A phenylalanine on a target loop offers its ring to this nanobody, which meets it with leucines from CDR1 and CDR2. The target is a RelE/StbE family mRNA interferase toxin from a type II toxin-antitoxin system of the Parcubacteria group. All structures and binding outcomes here are computed, and none has been measured.

Target sequence: MIIRFTSKFRKAYKKMPKMVKIRAKEREKIFRKNPFDARLDTHKLHGKYKEYWAFTVVGQYRIMLAFSGKEFVDFINIGTHDIHK

Starting nanobody: EVQLVESGGGVVQPGGSLRLSCAASGSIRNAILLAWYRQAPGKQRELVALIAKNGWTFSADSVKGRFTISRVNAKDTVYLQMNSLRPEDTALYYCYMRTEEGGRKLDYWGQGTLVTVSS

Predicted structure:
Amino acid sequence: MIIRFTSKFRKAYKKMPKMVKIRAKEREKIFRKNPFDARLDTHKLHGKYKEYWAFTVVGQYRIMLAFSGKEFVDFINIGTHDIHK
Amino acid sequence: EVQLVESGGGVVQPGGSLRLSCAASGSIRNAILLAWYRQAPGKQRELVALIAKNGWTFSADSVKGRFTISRVNAKDTVYLQMNSLRPEDTALYYCYMRTEEGGRKLDYWGQGTLVTVSS
């Protein structure tokens, strides 16, 4: 799999607390081995985000993503549950 | 109420090939995720390969380049082509399907088909 980081994700990531950044890197490693590892709770979103997925970083922090093409994953946003608004 | 039935397991020599089939009792057209998992004796169940509704695929590192997941919606069937089999691929292989209807997540598991790779 090839993970691509959108400009929105990069901008949001810079604003995250240090602990969230550390856990996000750890969760990315887990995701690369198994995107549906139970520790991630990877799930499909609904409503206007129905083409997107999210997984847990730490506490209420999530990464929003899309599976695209045959082998690409786009990391779209990172933040609390309100990134699904 | 969808049932998944795996077939195609058996005994094969190292370097051999097998094709697993998973027949669904209902449509797989709207499945958001289809996958194969495996469990060797004394080990935890692990993801082997998956295919998303949009055709995106993933394979575990241990099988990458050797195993290919595919789906044929017209037959309501999921396949796992397994090439270059190794003794460590010996396991019970499970078909898995996830659907979402009205925002409700539903998970379906097959009973498994046994693959034994031995010299």

Numbering is sequential along each chain and follows no antibody scheme. The target's loop phenylalanine is Phe36. Each round makes replacements in the baseline, the best nanobody so far.

## Round 1: Leu33Arg

The binder's Leu33, in CDR1, rests against target Phe36. With arginine there, the design ranks lower and is set aside. Arg33 still reaches Phe36, but binder Ile32 loses target Lys44. A long, charged side chain probably fits this greasy spot poorly.

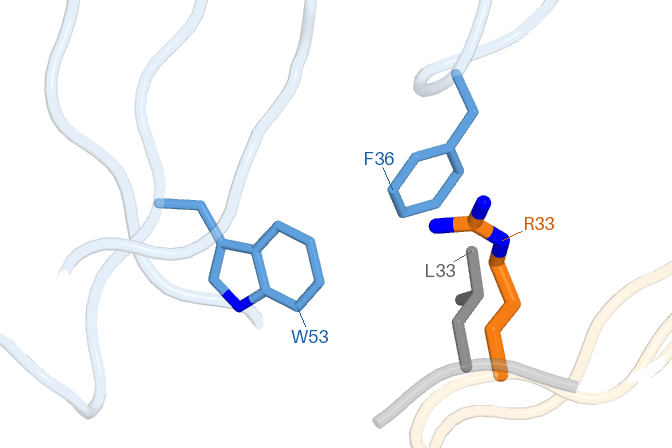
Leu33Arg beside target Phe36 and Trp53, with the old side chain gray, the new one orange and target residues blue. Here and below, any dashes link polar atoms that lie close in one sampled model; the text counts only contacts that most of the models share.

## Round 2: Leu33Phe + Phe58Leu

Leu33 touches target Phe36, while Phe58 in CDR2 covers target Met1, Lys33, Asn34 and Pro35. Predicted binding is reduced, so the baseline stands. Phe33 keeps Phe36, but Leu58 holds only Met1 and Pro35. Binder Lys64 gains a salt bridge to target Glu71, while Ile32 loses target Lys44 and Asn54 loses its hydrogen bond to the target's Phe67 backbone. Either replacement could be responsible.

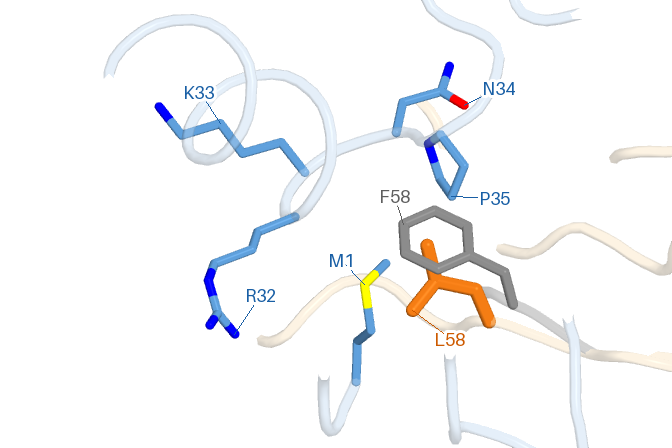
Phe58Leu with target Met1 and Arg32 through Pro35.

## Round 3: Thr57Trp

Thr57, in CDR2, only grazes target Lys70. The modelled interface deteriorates, and threonine stays. Trp57 finds no lasting contact, suggesting that its large ring adds bulk with nothing to rest on.

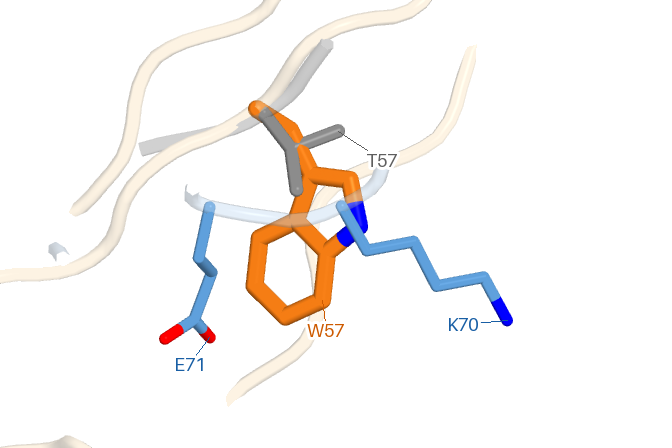
Thr57Trp near target Lys70 and Glu71.

## Round 4: Gly103Leu + Lys105Arg

In CDR3, Gly103 brushes target His46, and Lys105 has no stable partner on the target. The pair is superior by the score and becomes the baseline. Leu103 now lies against His46, while Arg105 remains out of contact. Covering the histidine ring is a plausible source of the gain, though neither replacement is tested alone.

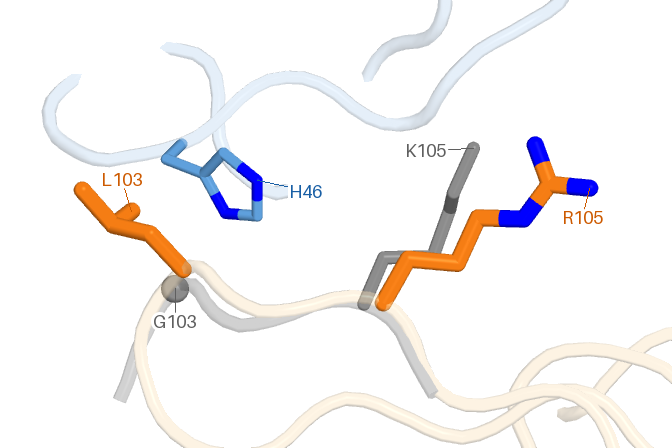
Gly103Leu + Lys105Arg with target His46.

## Round 5: Ile32Leu

Ile32, in CDR1, sits against target Lys44 and Trp53. Predicted binding is greatly improved, and Leu32 is carried forward. Its partners are the same, so the contacts alone do not explain the gain. Leucine branches farther from the backbone, which may let it settle better against the tryptophan ring and the lysine's carbon chain.

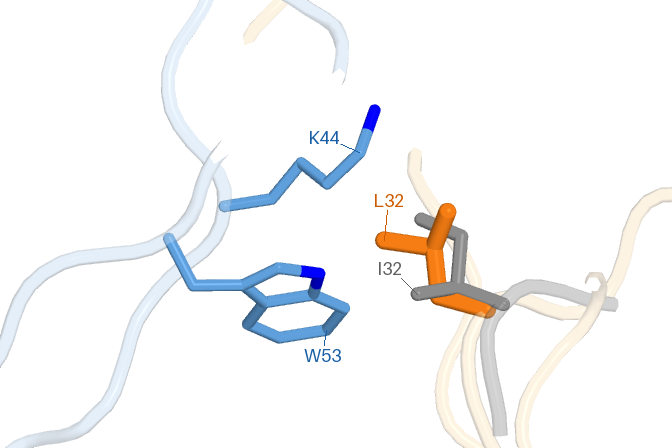
Ile32Leu beside target Lys44 and Trp53.

## Round 6: Leu33Arg

In the current baseline, Leu33 touches both Phe36 and Trp53 of the target. The arginine variant ranks far lower and is dropped. It cannot be placed reliably on the target, so no new contacts can be read. Burying a charge among aromatic rings is the likely difficulty.

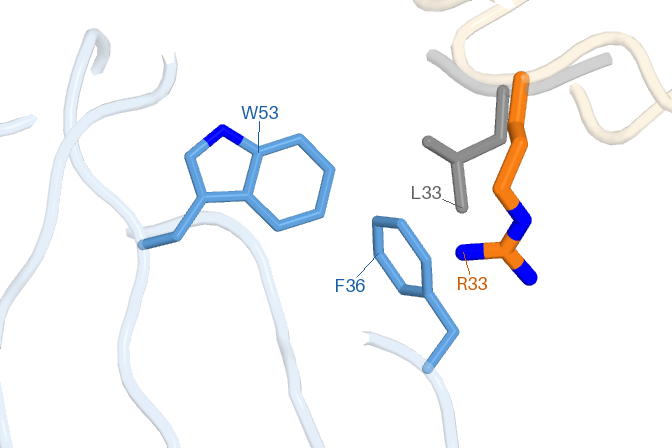
Leu33Arg with target Phe36 and Trp53.

## Round 7: Thr57Ile

The backbone of Thr57 now forms a hydrogen bond with that of target Lys70. Predicted binding is essentially unchanged, and the baseline keeps threonine. Ile57 makes the same bond, which needs no side-chain atoms, so the threonine hydroxyl appears dispensable.

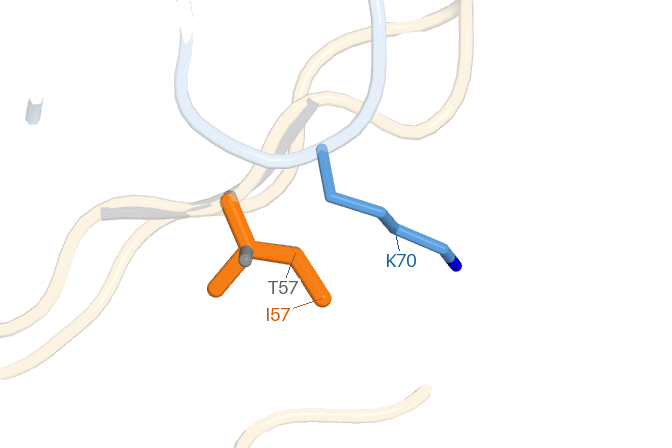
Thr57Ile beside target Lys70.

## Round 8: Trp56Ile

Trp56, in CDR2, nestles among target Met1, Pro35, Phe67, Lys70, Glu71 and Val73, and donates a hydrogen bond to the Phe72 backbone. The modelled interface deteriorates sharply, and the replacement is discarded. No dependable bound arrangement emerges. Isoleucine is hydrophobic, but probably too small and branched to stand in for a broad, flat ring.

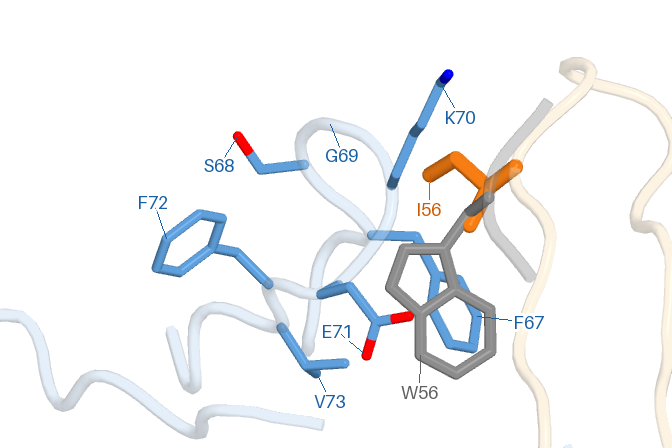
Trp56Ile with the target stretch from Phe67 to Val73.

## Round 9: Phe58Leu

Phe58 still spans target Met1, Lys33, Asn34 and Pro35. Leucine alone is inferior by the score, leaving the baseline in place. Leu58 gives up Lys33 and Asn34, and binder Thr57 loses its backbone bond to target Lys70. In this background, the ring may help hold CDR2 in position.

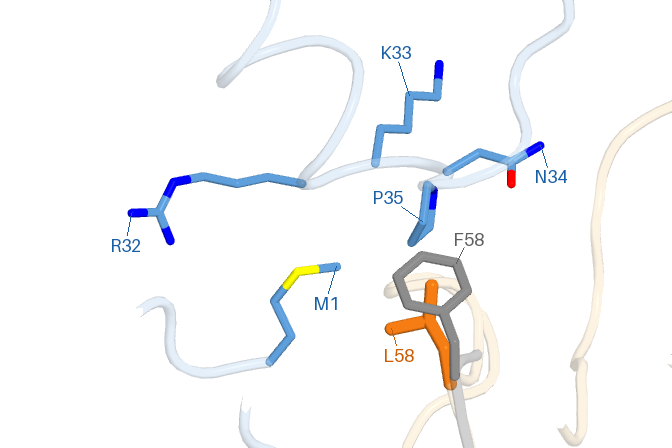
Phe58Leu beside target Met1 and Arg32 through Pro35.

## Round 10: Leu33Val + Phe58Asn

Leu33 contacts target Phe36 and Trp53, and Phe58 covers Met1 and Lys33 through Pro35. This design ranks much lower and is not kept. Val33 retains only Phe36 and Asn58 only Met1, although binder Leu50 picks up Pro35. Shrinking both side chains probably removes too much packing, but their shares cannot be separated.

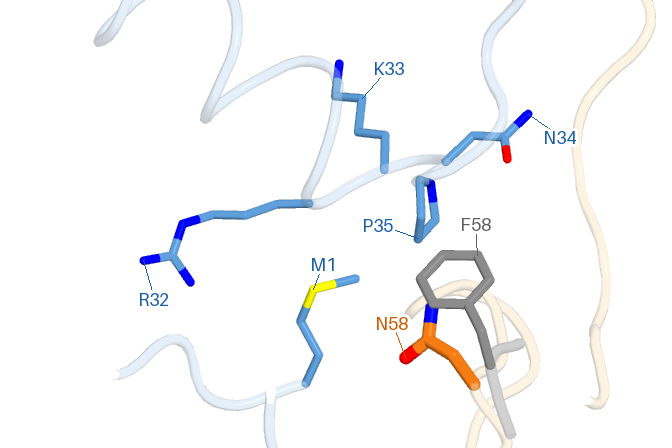
Phe58Asn with target Met1 and Arg32 through Pro35.

## Round 11: Leu33Val + Ala52Leu + Trp56Phe + Thr57Ile

Leu33 touches target Phe36 and Trp53, while Ala52 in CDR2 has no steady partner. Trp56 fills the target patch around Phe67 and Val73, and Thr57 bonds to the Lys70 backbone. The modelled interface improves, and all four replacements enter the baseline.

Leu52 now bridges target Phe36 and Phe67, while Val33 keeps only Phe36. Phe56 loses Pro35 and trades the hydrogen bond to Phe72 for packing, and Ile57 preserves its backbone bond. Binder Phe58 also gains target Arg32, and binder Arg98 gains Phe36. The larger residue at 52 may offset the smaller ones at 33 and 56, but the credit belongs to the set.

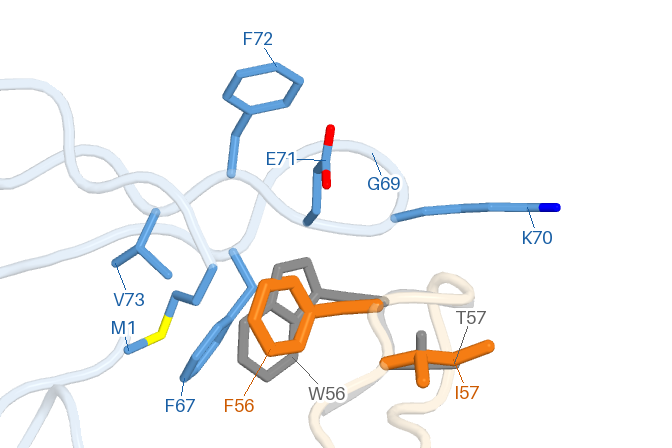
Trp56Phe + Thr57Ile with target Met1, Phe67 and Gly69 through Val73.

## Round 12: Leu50Trp + Gly55Val + Phe58Leu + Gly102Ala

In CDR2, Leu50 rests on target Phe36, Gly55 skims Gly69 and Lys70, and Phe58 covers Met1 and Arg32 through Pro35. Gly102 in CDR3 just reaches target His46. Predicted binding is greatly reduced, and the baseline holds. The complex is too uncertain to show contacts. Tryptophan may crowd Phe36, or losing the glycines may strain the loops, but no cause is isolated.

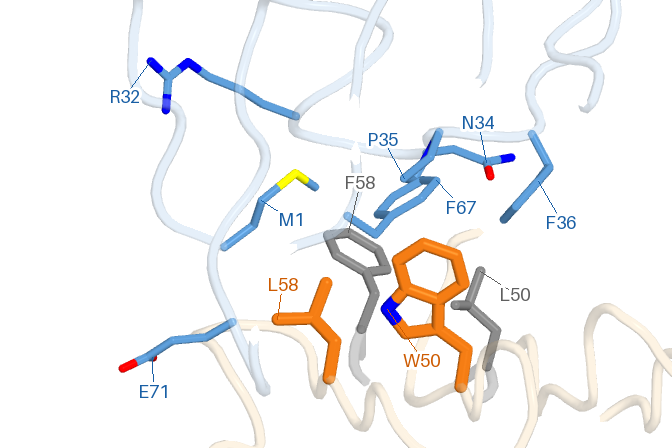
Phe58Leu + Leu50Trp among target residues including Met1, Pro35, Phe36 and Phe67.

## Round 13: Phe58Met

Phe58 lies across target Met1 and Arg32 through Pro35. Methionine ranks about level and is not adopted. Met58 keeps Met1, Lys33 and Pro35. Binder Tyr37 gains a hydrogen bond to target Asn34, while Arg98 loses target Phe36. These shifts may roughly cancel.

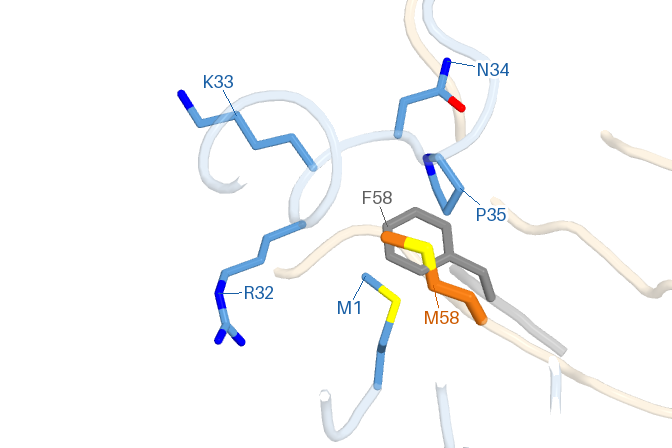
Phe58Met beside target Met1 and Arg32 through Pro35.

## Round 14: Arg29Ala

Arg29, in CDR1, makes no persistent contact with the target. Predicted binding is about the same, and arginine remains. Ala29 is equally uninvolved, so this side chain seems to matter little. Binder Leu32 loses its contact with target Trp53, without evident cost.

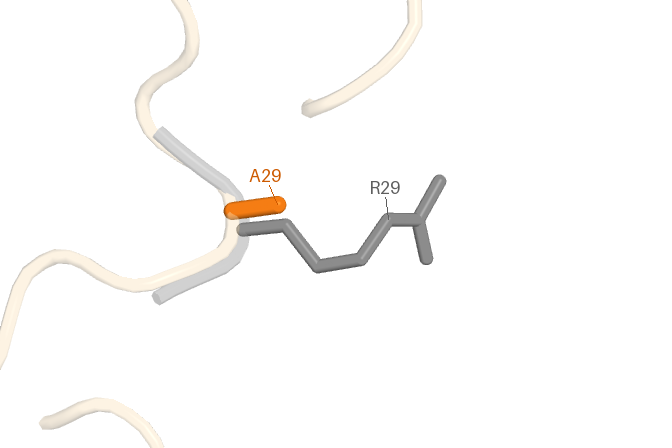
Arg29Ala, with no target residue close enough to draw.

## Round 15: Leu52Phe + Ile57Leu

Leu52 touches target Phe36 and Phe67, and Ile57 bonds to the Lys70 backbone. The pair ranks lower, and neither is retained. Phe52 adds target Trp53, Leu57 keeps the bond, and binder Glu100 gains packing against target His46, but Phe56 loses target Met1. The added ring may displace its neighbour, though Leu57 could also contribute. Extra contacts need not mean a better fit.

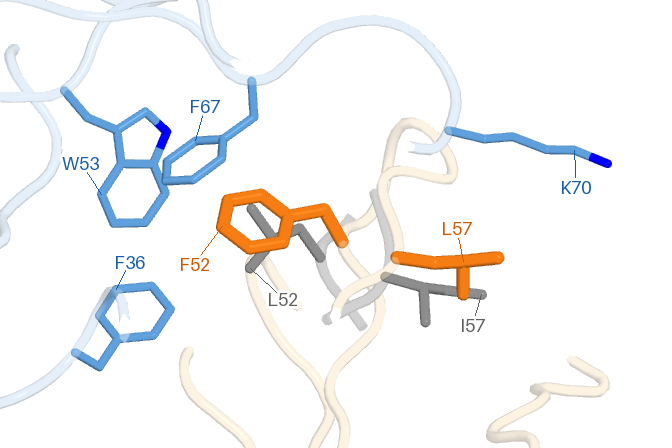
Leu52Phe + Ile57Leu with target Phe36, Trp53, Phe67 and Lys70.

## Round 16: Asn30Gly + Phe58Asn

Asn30 in CDR1 has no regular target partner, while Phe58 covers target Met1 and Arg32 through Pro35. The design is comparable by the score, so the baseline stays. Gly30 makes no steady contact, and Asn58 touches only Met1. However, binder Tyr37 bonds to target Asn34, and Leu50 reaches target Pro35. These contacts may compensate, and the contrast with round 10 suggests that the cost of losing the ring depends on its surroundings.

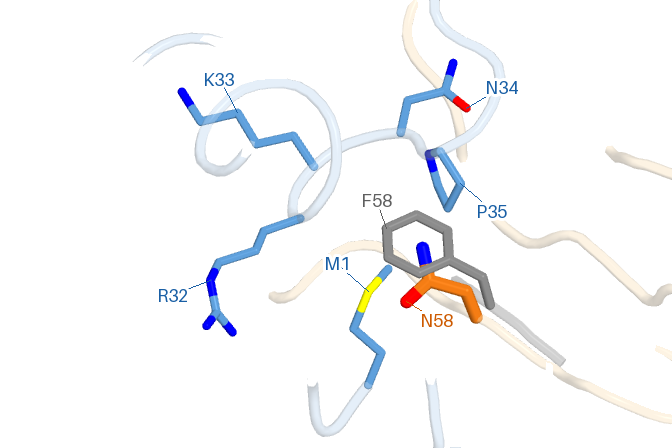
Phe58Asn beside target Met1 and Arg32 through Pro35.

## The best design and what the predictions favor

The round 11 design is the best overall and ranks far higher than the start. It carries Ile32Leu + Leu33Val + Ala52Leu + Trp56Phe + Thr57Ile + Gly103Leu + Lys105Arg, and its interface is modelled with confidence.

Final nanobody: EVQLVESGGGVVQPGGSLRLSCAASGSIRNALVLAWYRQAPGKQRELVALILKNGFIFSADSVKGRFTISRVNAKDTVYLQMNSLRPEDTALYYCYMRTEEGLRRLDYWGQGTLVTVSS

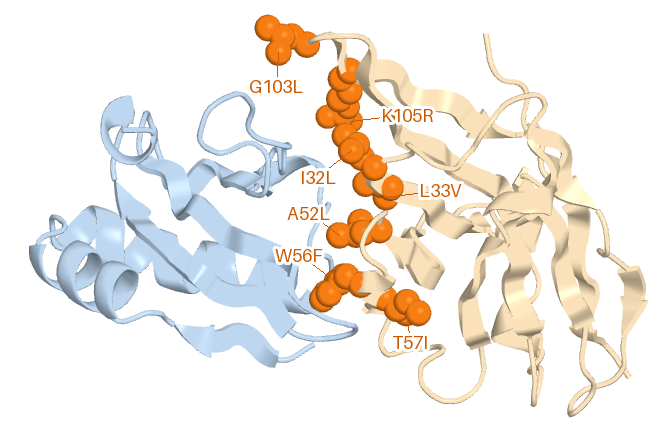
The final complex, with the target pale blue, the binder pale orange and side chains that differ from the start as orange spheres.

The predictions favor aliphatic side chains against the target's rings: leucine at binder position 32 by Trp53 and Lys44, valine or leucine at 33 and leucine at 50 on Phe36, leucine at 52 between Phe36 and Phe67, and leucine at 103 on His46. They favor an aromatic ring at 56, against target Phe67 and Val73. Phenylalanine serves well at 58, although methionine, or asparagine alongside Asn30Gly, is tolerated in the final background. Hydrogen bonds complete the modelled interface, from binder Asn54, Ile57 and Arg98 to the target backbone and from Glu100 to target His46.

The predictions argue against arginine at 33, isoleucine at 56, tryptophan at 57 and leucine at 58. Aromatic rings at 50 and 52 also look best avoided, though that evidence comes only from combined replacements.